The target is a C_GCAxxG_C_C family protein from Muribaculaceae, possibly a single domain of it. The binder is a nanobody of 118 residues.

Target sequence: MENMKYTLDQRVERARQLRAQGYNCAQCLLLSFDDIIEGDSRLLADISHGFGSGLGASGEICGAVTGSAMVLGLVHKDLPRPELYRHVREAVTAFDNLEGYTDCRDLKKEGGKPCIDLITDAVALLHNRLSAQDA

Starting nanobody: QVQLVQSGGGLVQAGGSLRLSCAASVRISDLVLAGWYRQAPGKQRELVADIYHNGRTYYADSGKGRFTISRDNAKNTVYLQMNRLKPEDTAVYYCHAFLLSKGPSNAWGQGTQVTVSS

Here is the predicted structure of the unmutated complex.
């Protein structure tokens, strides 16, 4: 984790660029951390592809949240399960506290922010937490 | 750029209480979230508590039930009340704030030592 190459601004901009290339929210989240996660980027994009629009457009959990869980699973692959689950729970809670919901169907209600803003918010939240742990 | 100035901290016996303060250079209501991290010697920095723009809070398990985060918008200050302190609470505590209004940005306080003696 001490090898983060992107600054916060760079990571957010990378997520915007991925979105502009047509990647979904889960893909954008996961691949914007490609400086610190291990794995073939094509495989990572393929695995995360089905999580878009709340799990294949079912309106369930937001891909920015599941994408965060995927990053944490890769970054913390050597942690005991209770420790990994704590990190994931904190990320889910942070997103829920910030946005008010975790499900795509709820986040897209009238007055909700665009998906790109949900993605960049989640990217920033996760970046901050990982950076804070490296200090 | 957001500036955070911490105060409070120090030495206290186990079972005692401390209140940490963090004064912000911007209005607290303009922050997405503010909170506290801590770092004990030889450990990674860990989240202690957050308070969000809408008043929602989060408490890490290590301090849940003993710590209370709050804010005073008139004083632009966030507080961490720590009760029933234990030796394992000994750490440097850092105030943290997150802002989105000019794009994502973070601010950290200078750190304050909390030492809990047995």
């Amino acid at each position: 984790m001490e090898n983060m190459k992107y600054t916060l601004d760079q990571r957010v901009e990378r997520a915007r660029q991925l979105r502009a290339q047509g990647y979904n929210c889960a893909q954008c989240l996961l691949l914007s951390f490609d400086d610190i996660i291990e794995g073939d980027s094509r495989l990572l994009a393929d695995i995360s592809h089905g999580f878009g629009s709340g799990l294949g457009a079912s309106g369930e959990i937001c891909g920015a949240v599941t994408g965060s869980a995927m990053v944490l699973g890769l970054v913390h692959k050597d942690l005991p399960r209770p420790e990994l689950y704590r990190h994931v729970r904190e990320a889910v809670t942070a997103f829920d506290n910030l946005e008010g919901y975790t499900d795509c169907r709820d986040l897209k209600k009238e007055g909700g922010k665009p998906c790109i803003d949900l993605i960049t918010d989640a990217v920033a939240l996760l970046h901050n937490r990982l950076s804070a742990q490296d200090a | 750029q957001v500036q955070l100035v911490q105060s409070g901290g120090g030495l206290v016996q186990a079972g005692g209480s401390l209140r940490l303060s963090c004064a912000a250079s911007v209005r607290i209501s303009d922050l997405v979230l503010a909170g506290w991290y801590r770092q004990a010697p030889g450990k990674q920095r860990e989240l202690v508590a957050d308070i969000y723009h809408n008043g929602r809070t989060y408490y890490a398990d290590s301090g849940k039930g003993r710590f209370t985060i709050s804010r005073d918008n008139a004083k632009n200050t966030v507080y961490l009340q720590m009760n029933r302190l234990k030796p394992e609470d000994t750490a440097v505590y850092y105030c943290h704030a997150f802002l989105l209004s000019k794009g994502p940005s973070n601010a950290w306080g200078q750190g304050t030592q909390v030492t809990v003696s047995s």

The site is mostly helical. It includes the target's Leu8 and Val12, a stretch from Glu90 to Leu98, and another from Thr120 to Ala132. Residues are numbered sequentially along each chain, without an antibody numbering scheme.

All structures and binding effects here are computational predictions, not laboratory measurements. Each design is compared with the baseline, the best design so far, and every change is made in the nanobody.

## Design 1: positions 54 and 58

Q: Can Asn54Asp + Tyr58Phe be regarded as beneficial for engaging the target?

A: No, it is predicted to be highly detrimental. In the baseline's CDR2, Asn54 hydrogen-bonds to the backbone of the target's Asn97, while Tyr58 hydrogen-bonds to the target's Glu90 and packs against it and Thr93. Aspartate lacks the amide donor and phenylalanine lacks the hydroxyl. Either loss could matter, but the variant has no reliable pose to inspect.

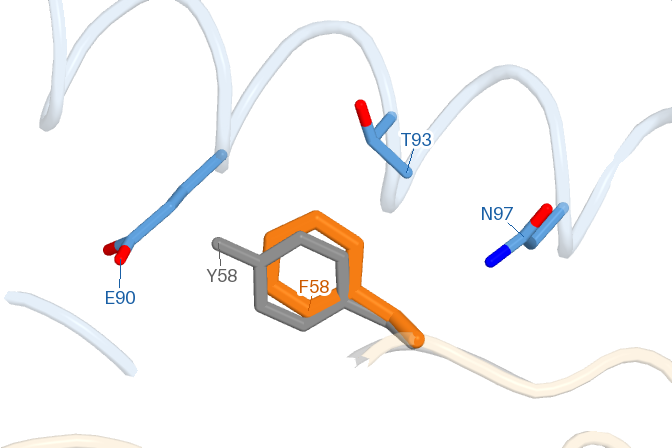
Tyr58Phe overlaid on the baseline's pose near the target's Glu90, Thr93 and Asn97, with the old side chain gray, the new one orange and target residues blue. Throughout, dashed lines are the polar contacts of just the one model drawn; the text goes by what most predictions agree on, which may be fewer bonds.

## Design 2: positions 104 and 106

Q: Does Pro104Tyr + Asn106Glu lose or gain affinity?

A: It is predicted to lose a great deal. In CDR3, Pro104 rests against the target's Leu8 and Val12, and Asn106 hydrogen-bonds to the target's Asn128. The variant adds bulk and charge together and cannot be placed with confidence, so neither change can be singled out.

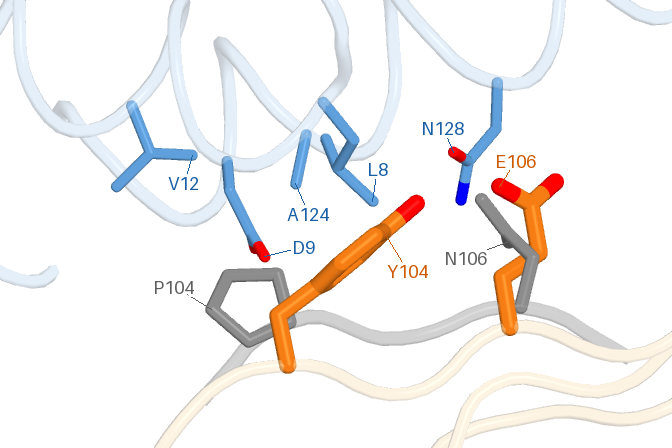
Pro104Tyr + Asn106Glu overlaid on the baseline's pose near the target's Leu8, Val12 and Asn128.

## Design 3: positions 54 and 56

Q: Does Asn54Arg + Arg56His weaken binding?

A: Yes, severely, according to the prediction. The baseline's Arg56 forms a salt bridge with the target's Asp96 and hydrogen-bonds to its backbone. Histidine is shorter and mostly neutral, and an arginine at 54 may not reproduce asparagine's close backbone bond. With no dependable pose, these remain inferences.

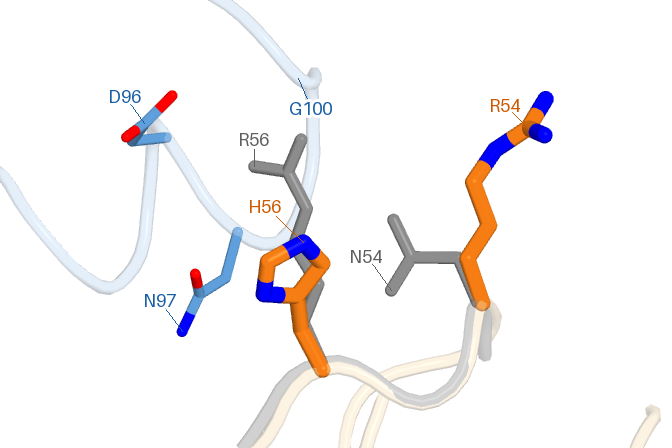
Asn54Arg + Arg56His overlaid on the baseline's pose near the target's Asp96, Asn97 and Gly100.

## Design 4: positions 33 and 106

Q: With Leu33Met + Asn106Tyr, does the binder become less sticky?

A: No, it is predicted to become stickier, and this becomes the baseline. Met33 in CDR1 only grazes the target's Leu125, as leucine did. Tyr106 gives up the hydrogen bond to the target's Asn128 but packs against both it and Leu8, so added nonpolar contact may help. The binder's Pro104 moves from the target's Leu8 and Val12 to Thr120, and its Tyr52 leaves the target's Ala94.

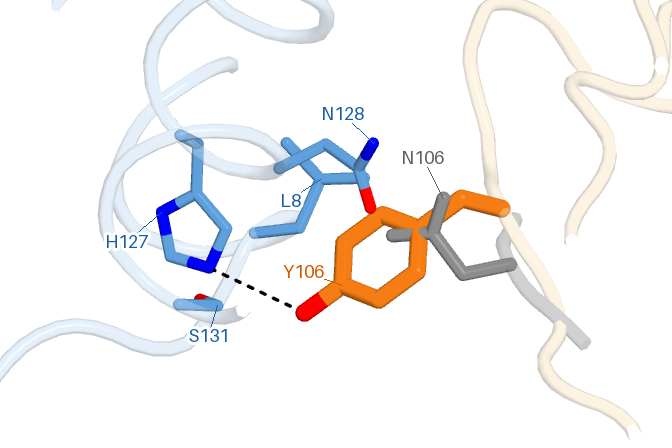
Asn106Tyr beside the target's Leu8, His127, Asn128 and Ser131.

## Design 5: positions 52 and 58

Q: Is Tyr52Glu + Tyr58Val beneficial for engagement?

A: No, the prediction is strongly detrimental, and no convincing pose emerges. The baseline's Tyr52 lies against the target's Asn97 and Leu98, whereas Tyr58 now only brushes the target. Putting a charge in place of the ring that covers a leucine is the likelier problem, though the two changes are not separated.

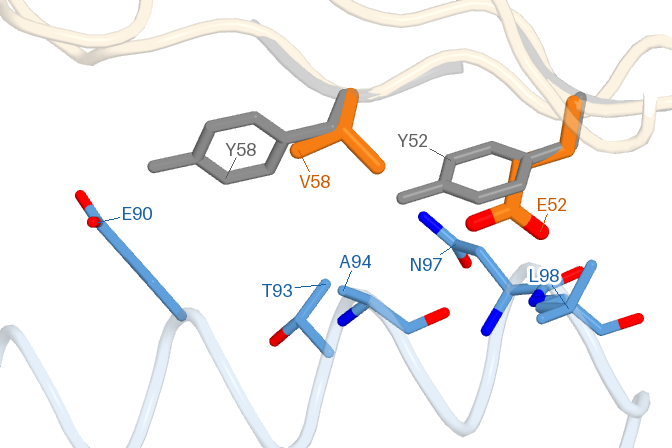
Tyr52Glu + Tyr58Val overlaid on the baseline's pose near the target's Glu90, Thr93, Asn97 and Leu98.

## Design 6: positions 53 and 54

Q: Is affinity gained or lost with His53Trp + Asn54Leu?

A: Much of it is lost in the prediction. The baseline's His53 and Asn54 hydrogen-bond to the backbone of the target's Leu98 and Asn97, respectively. Leucine's side chain cannot make such a bond, and tryptophan may crowd the loop, although the variant's position is too uncertain to confirm this.

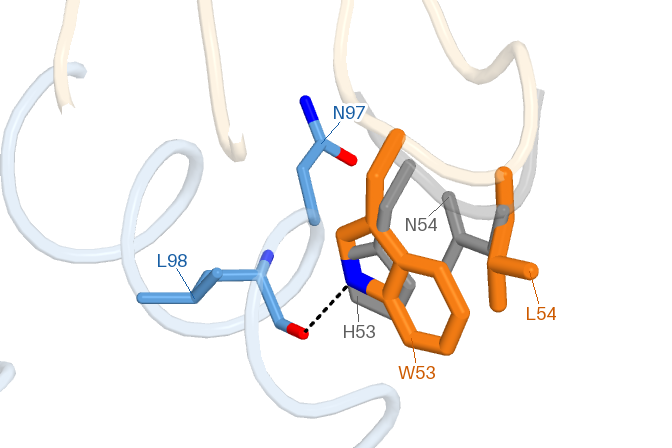
His53Trp + Asn54Leu beside the target's Asn97 and Leu98.

## Design 7: positions 56 and 58

Q: Does Arg56Asn + Tyr58Asp make binding weaker?

A: Yes, it is predicted to. The variant removes the arginine that pairs with the target's Asp96 and replaces a lightly touching tyrosine with an acid near the target's Glu90. Charge repulsion is plausible, but there is no trustworthy pose to show it.

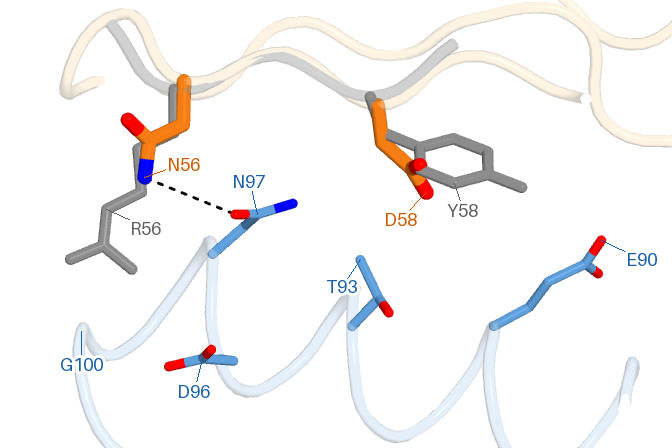
Arg56Asn + Tyr58Asp beside the target's Glu90, Thr93, Asp96 and Asn97.

## Design 8: positions 104 and 106

Q: Does Pro104Ser + Tyr106Ile leave the binder less sticky?

A: No, it is predicted to be about equally sticky, so the baseline stays. Ser104 touches the target's Leu8 where proline touched Thr120, and Ile106 keeps tyrosine's packing against the target's Leu8 and Asn128. Position 106 apparently does not need an aromatic ring.

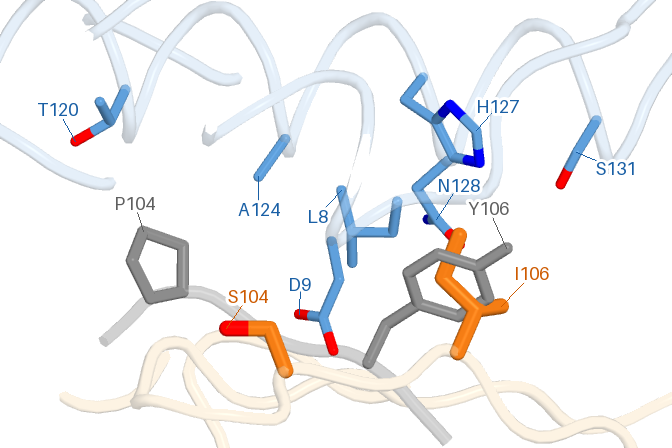
Pro104Ser + Tyr106Ile beside the target's Leu8, Thr120 and Asn128.

## Design 9: positions 98 and 104

Q: Can Phe98Gly + Pro104Tyr be considered beneficial?

A: Yes, it is predicted to be beneficial, and both changes are carried forward. Gly98 in CDR3 gives up phenylalanine's packing on the target's Ala124 and Leu125. Tyr104, however, goes well beyond proline's contact with Thr120: it packs against the target's Leu8, Val12, Thr120, Asp121 and Ala124, and hydrogen-bonds to Thr120 and Asp121, including the latter's backbone.

A ring tipped with a hydroxyl seems well suited to this partly greasy, partly polar patch. Tyr104 also appears in design 2, so its value probably depends on its neighbors.

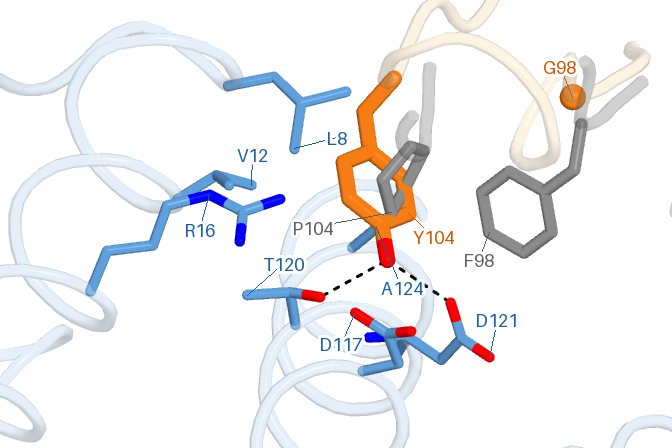
Phe98Gly + Pro104Tyr beside the target's Leu8, Val12, Thr120, Asp121 and Ala124.

## Design 10: positions 98 and 100

Q: Does Gly98Ile + Leu100Lys gain or lose affinity?

A: It gains predicted affinity and becomes the baseline. Where glycine made no lasting contact, Ile98 packs against the target's Ala124, Leu125 and Asn128. Lys100 trades leucine's contact with the target's Leu98 for a salt bridge to Asp121. Either change could account for the gain. The binder's Tyr106 also picks up a hydrogen bond to the target's His127, while its Arg56 loses the salt bridge to Asp96.

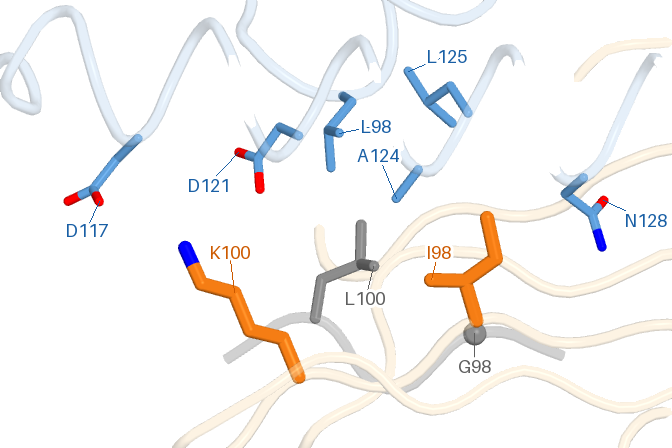
Gly98Ile + Leu100Lys beside the target's Asp121, Ala124, Leu125 and Asn128.

## Design 11: positions 54 and 98

Q: Is binding weakened by Asn54Trp + Ile98Val?

A: Yes, greatly, in the prediction. Trp54 loses the backbone bond to the target's Asn97 and merely grazes its Leu98. The shorter Val98 still touches the target's Asn128, but no longer Ala124 or Leu125. Since an earlier baseline manages with glycine at 98, the loss of Asn54 is the stronger suspect.

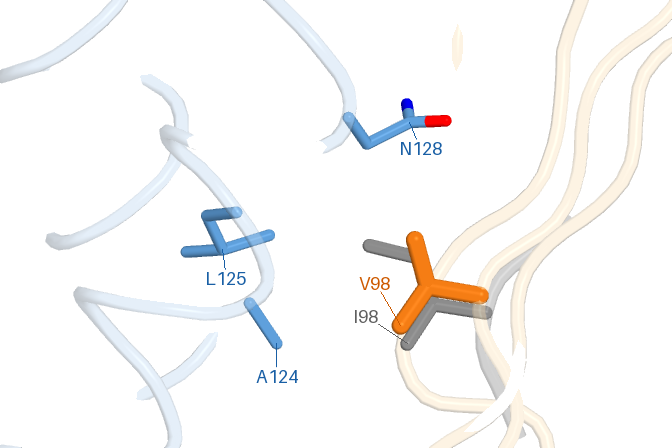
Ile98Val beside the target's Ala124, Leu125 and Asn128.

## Design 12: positions 53 and 106

Q: With His53Asn + Tyr106Asp, is the binder less sticky?

A: No, it is computed to be stickier, and it takes over as the baseline. Asn53 only skims the target's Leu98, like the histidine it replaces. Asp106 drops tyrosine's contacts with the target's His127 and Ser131, stays against Leu8, and hydrogen-bonds to Asn128.

In CDR2, Asn54 gains a backbone bond to the target's Leu98, and Arg56 shifts its backbone bond from the target's Asp96 to Asn97. The benefit may come from either loop.

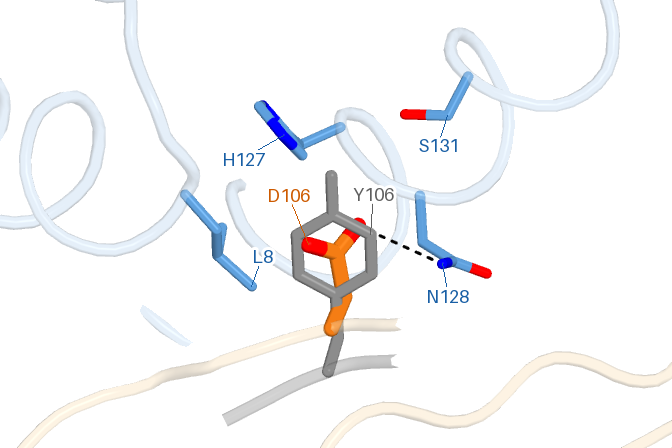
Tyr106Asp beside the target's Leu8, His127, Asn128 and Ser131.

## Design 13: positions 52 and 104

Q: Does Tyr52Asn + Tyr104His benefit engagement of the target?

A: No, it is predicted to be very detrimental. The baseline's Tyr52 covers the target's Ala94, Asn97 and Leu98, and Tyr104 spans the patch from the target's Leu8 to Ala124. Shrinking both probably undermines packing in two places, and the variant settles into no credible pose.

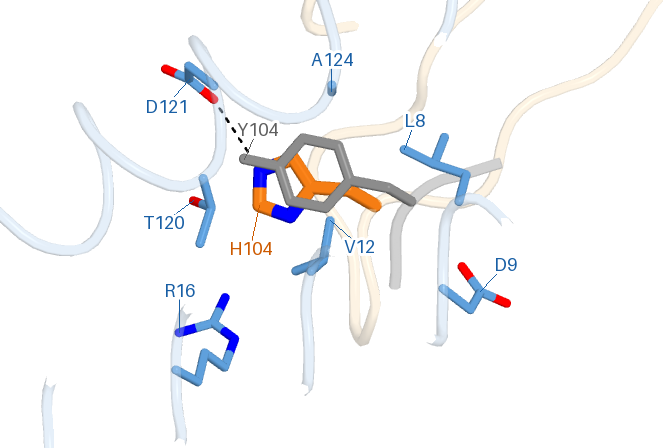
Tyr104His beside the target's Leu8, Val12, Thr120, Asp121 and Ala124.

## Design 14: positions 97 and 104

Q: Does Ala97Gly + Tyr104His lose affinity or gain it?

A: It suffers a large predicted loss. His104 keeps contact with the target's Leu8 and Ala124 and a hydrogen bond to Asp121, but loses Val12, Thr120 and the backbone bond. Gly97 gives up a faint touch on the target's Asn128 and may loosen CDR3. New bonds from the binder's Asp50 and Tyr52 to the target's Arg129 do not compensate. Histidine, shared with design 13, seems too short for this patch.

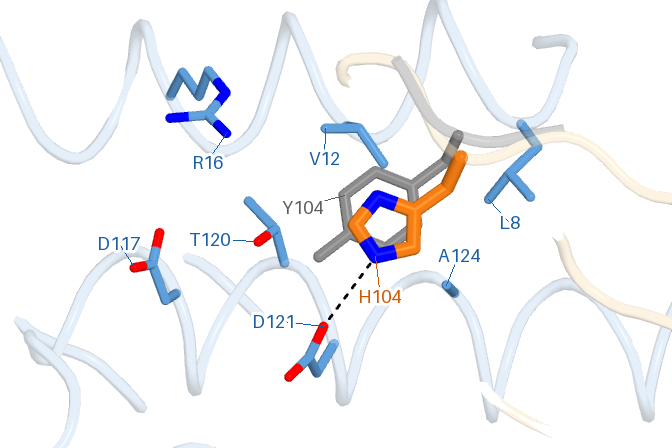
Tyr104His beside the target's Leu8, Val12, Arg16, Thr120, Asp121 and Ala124.

## Design 15: positions 29 and 32

Q: Does Ser29Asp + Val32Ile weaken binding?

A: No, predicted binding looks unaffected, and the baseline stays. In CDR1, position 29 has no stable target contact either way, and Ile32 packs against the target's Leu98 just as valine does. The binder's Lys100 comes near the like-charged Lys113 of the target, without an evident net cost.

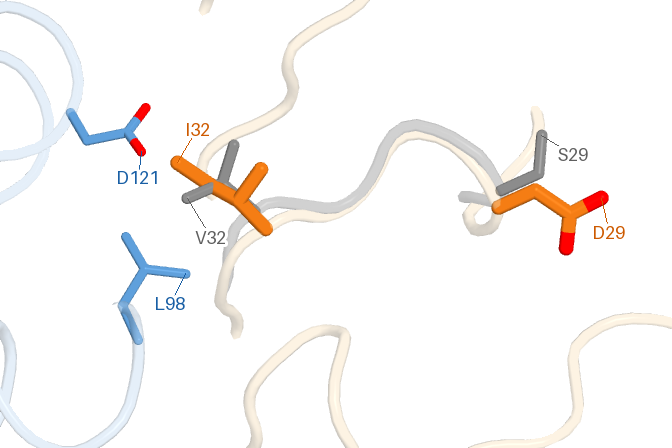
Ser29Asp + Val32Ile with the target's Leu98 and Asp121.

## What the target wants

The best overall is design 12, predicted to bind far better than the start, with a confidently modelled interface. It carries Leu33Met + His53Asn + Phe98Ile + Leu100Lys + Pro104Tyr + Asn106Asp.

Final nanobody: QVQLVQSGGGLVQAGGSLRLSCAASVRISDLVMAGWYRQAPGKQRELVADIYNNGRTYYADSGKGRFTISRDNAKNTVYLQMNRLKPEDTAVYYCHAILKSKGYSDAWGQGTQVTVSS

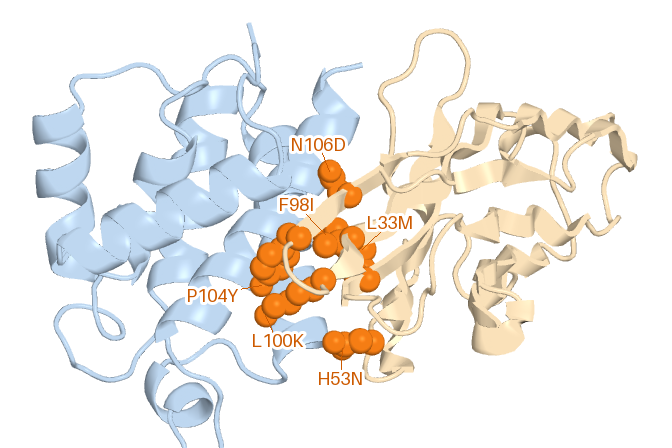
The final complex, with the target pale blue, the binder pale orange and the side chains that differ from the start shown as orange spheres.

In CDR3, the predictions favor tyrosine at 104, packing near the target's Leu8 and Val12 while hydrogen-bonding to its Thr120 and Asp121. They also favor a hydrophobic side chain such as isoleucine at 98, against the target's Ala124 and Leu125. Position 106 is more tolerant, with aspartate joining the binder's His96 in bonding to the target's Asn128. Lys100 is retained, though its salt bridge is not among the final contacts.

In CDR2, they favor Tyr52 for packing, with Asn54 and Arg56 bonding to the target's backbone around Asn97. Valine or isoleucine at 32 covers the target's Leu98, and the framework's Tyr37, Arg45 and Trp108 rest against the target's Ala132.

The changes to avoid are histidine at 104 and replacements of Tyr52, Asn54, Arg56 or Tyr58. Every design containing one is predicted to bind worse, although each has a second change that may share the blame.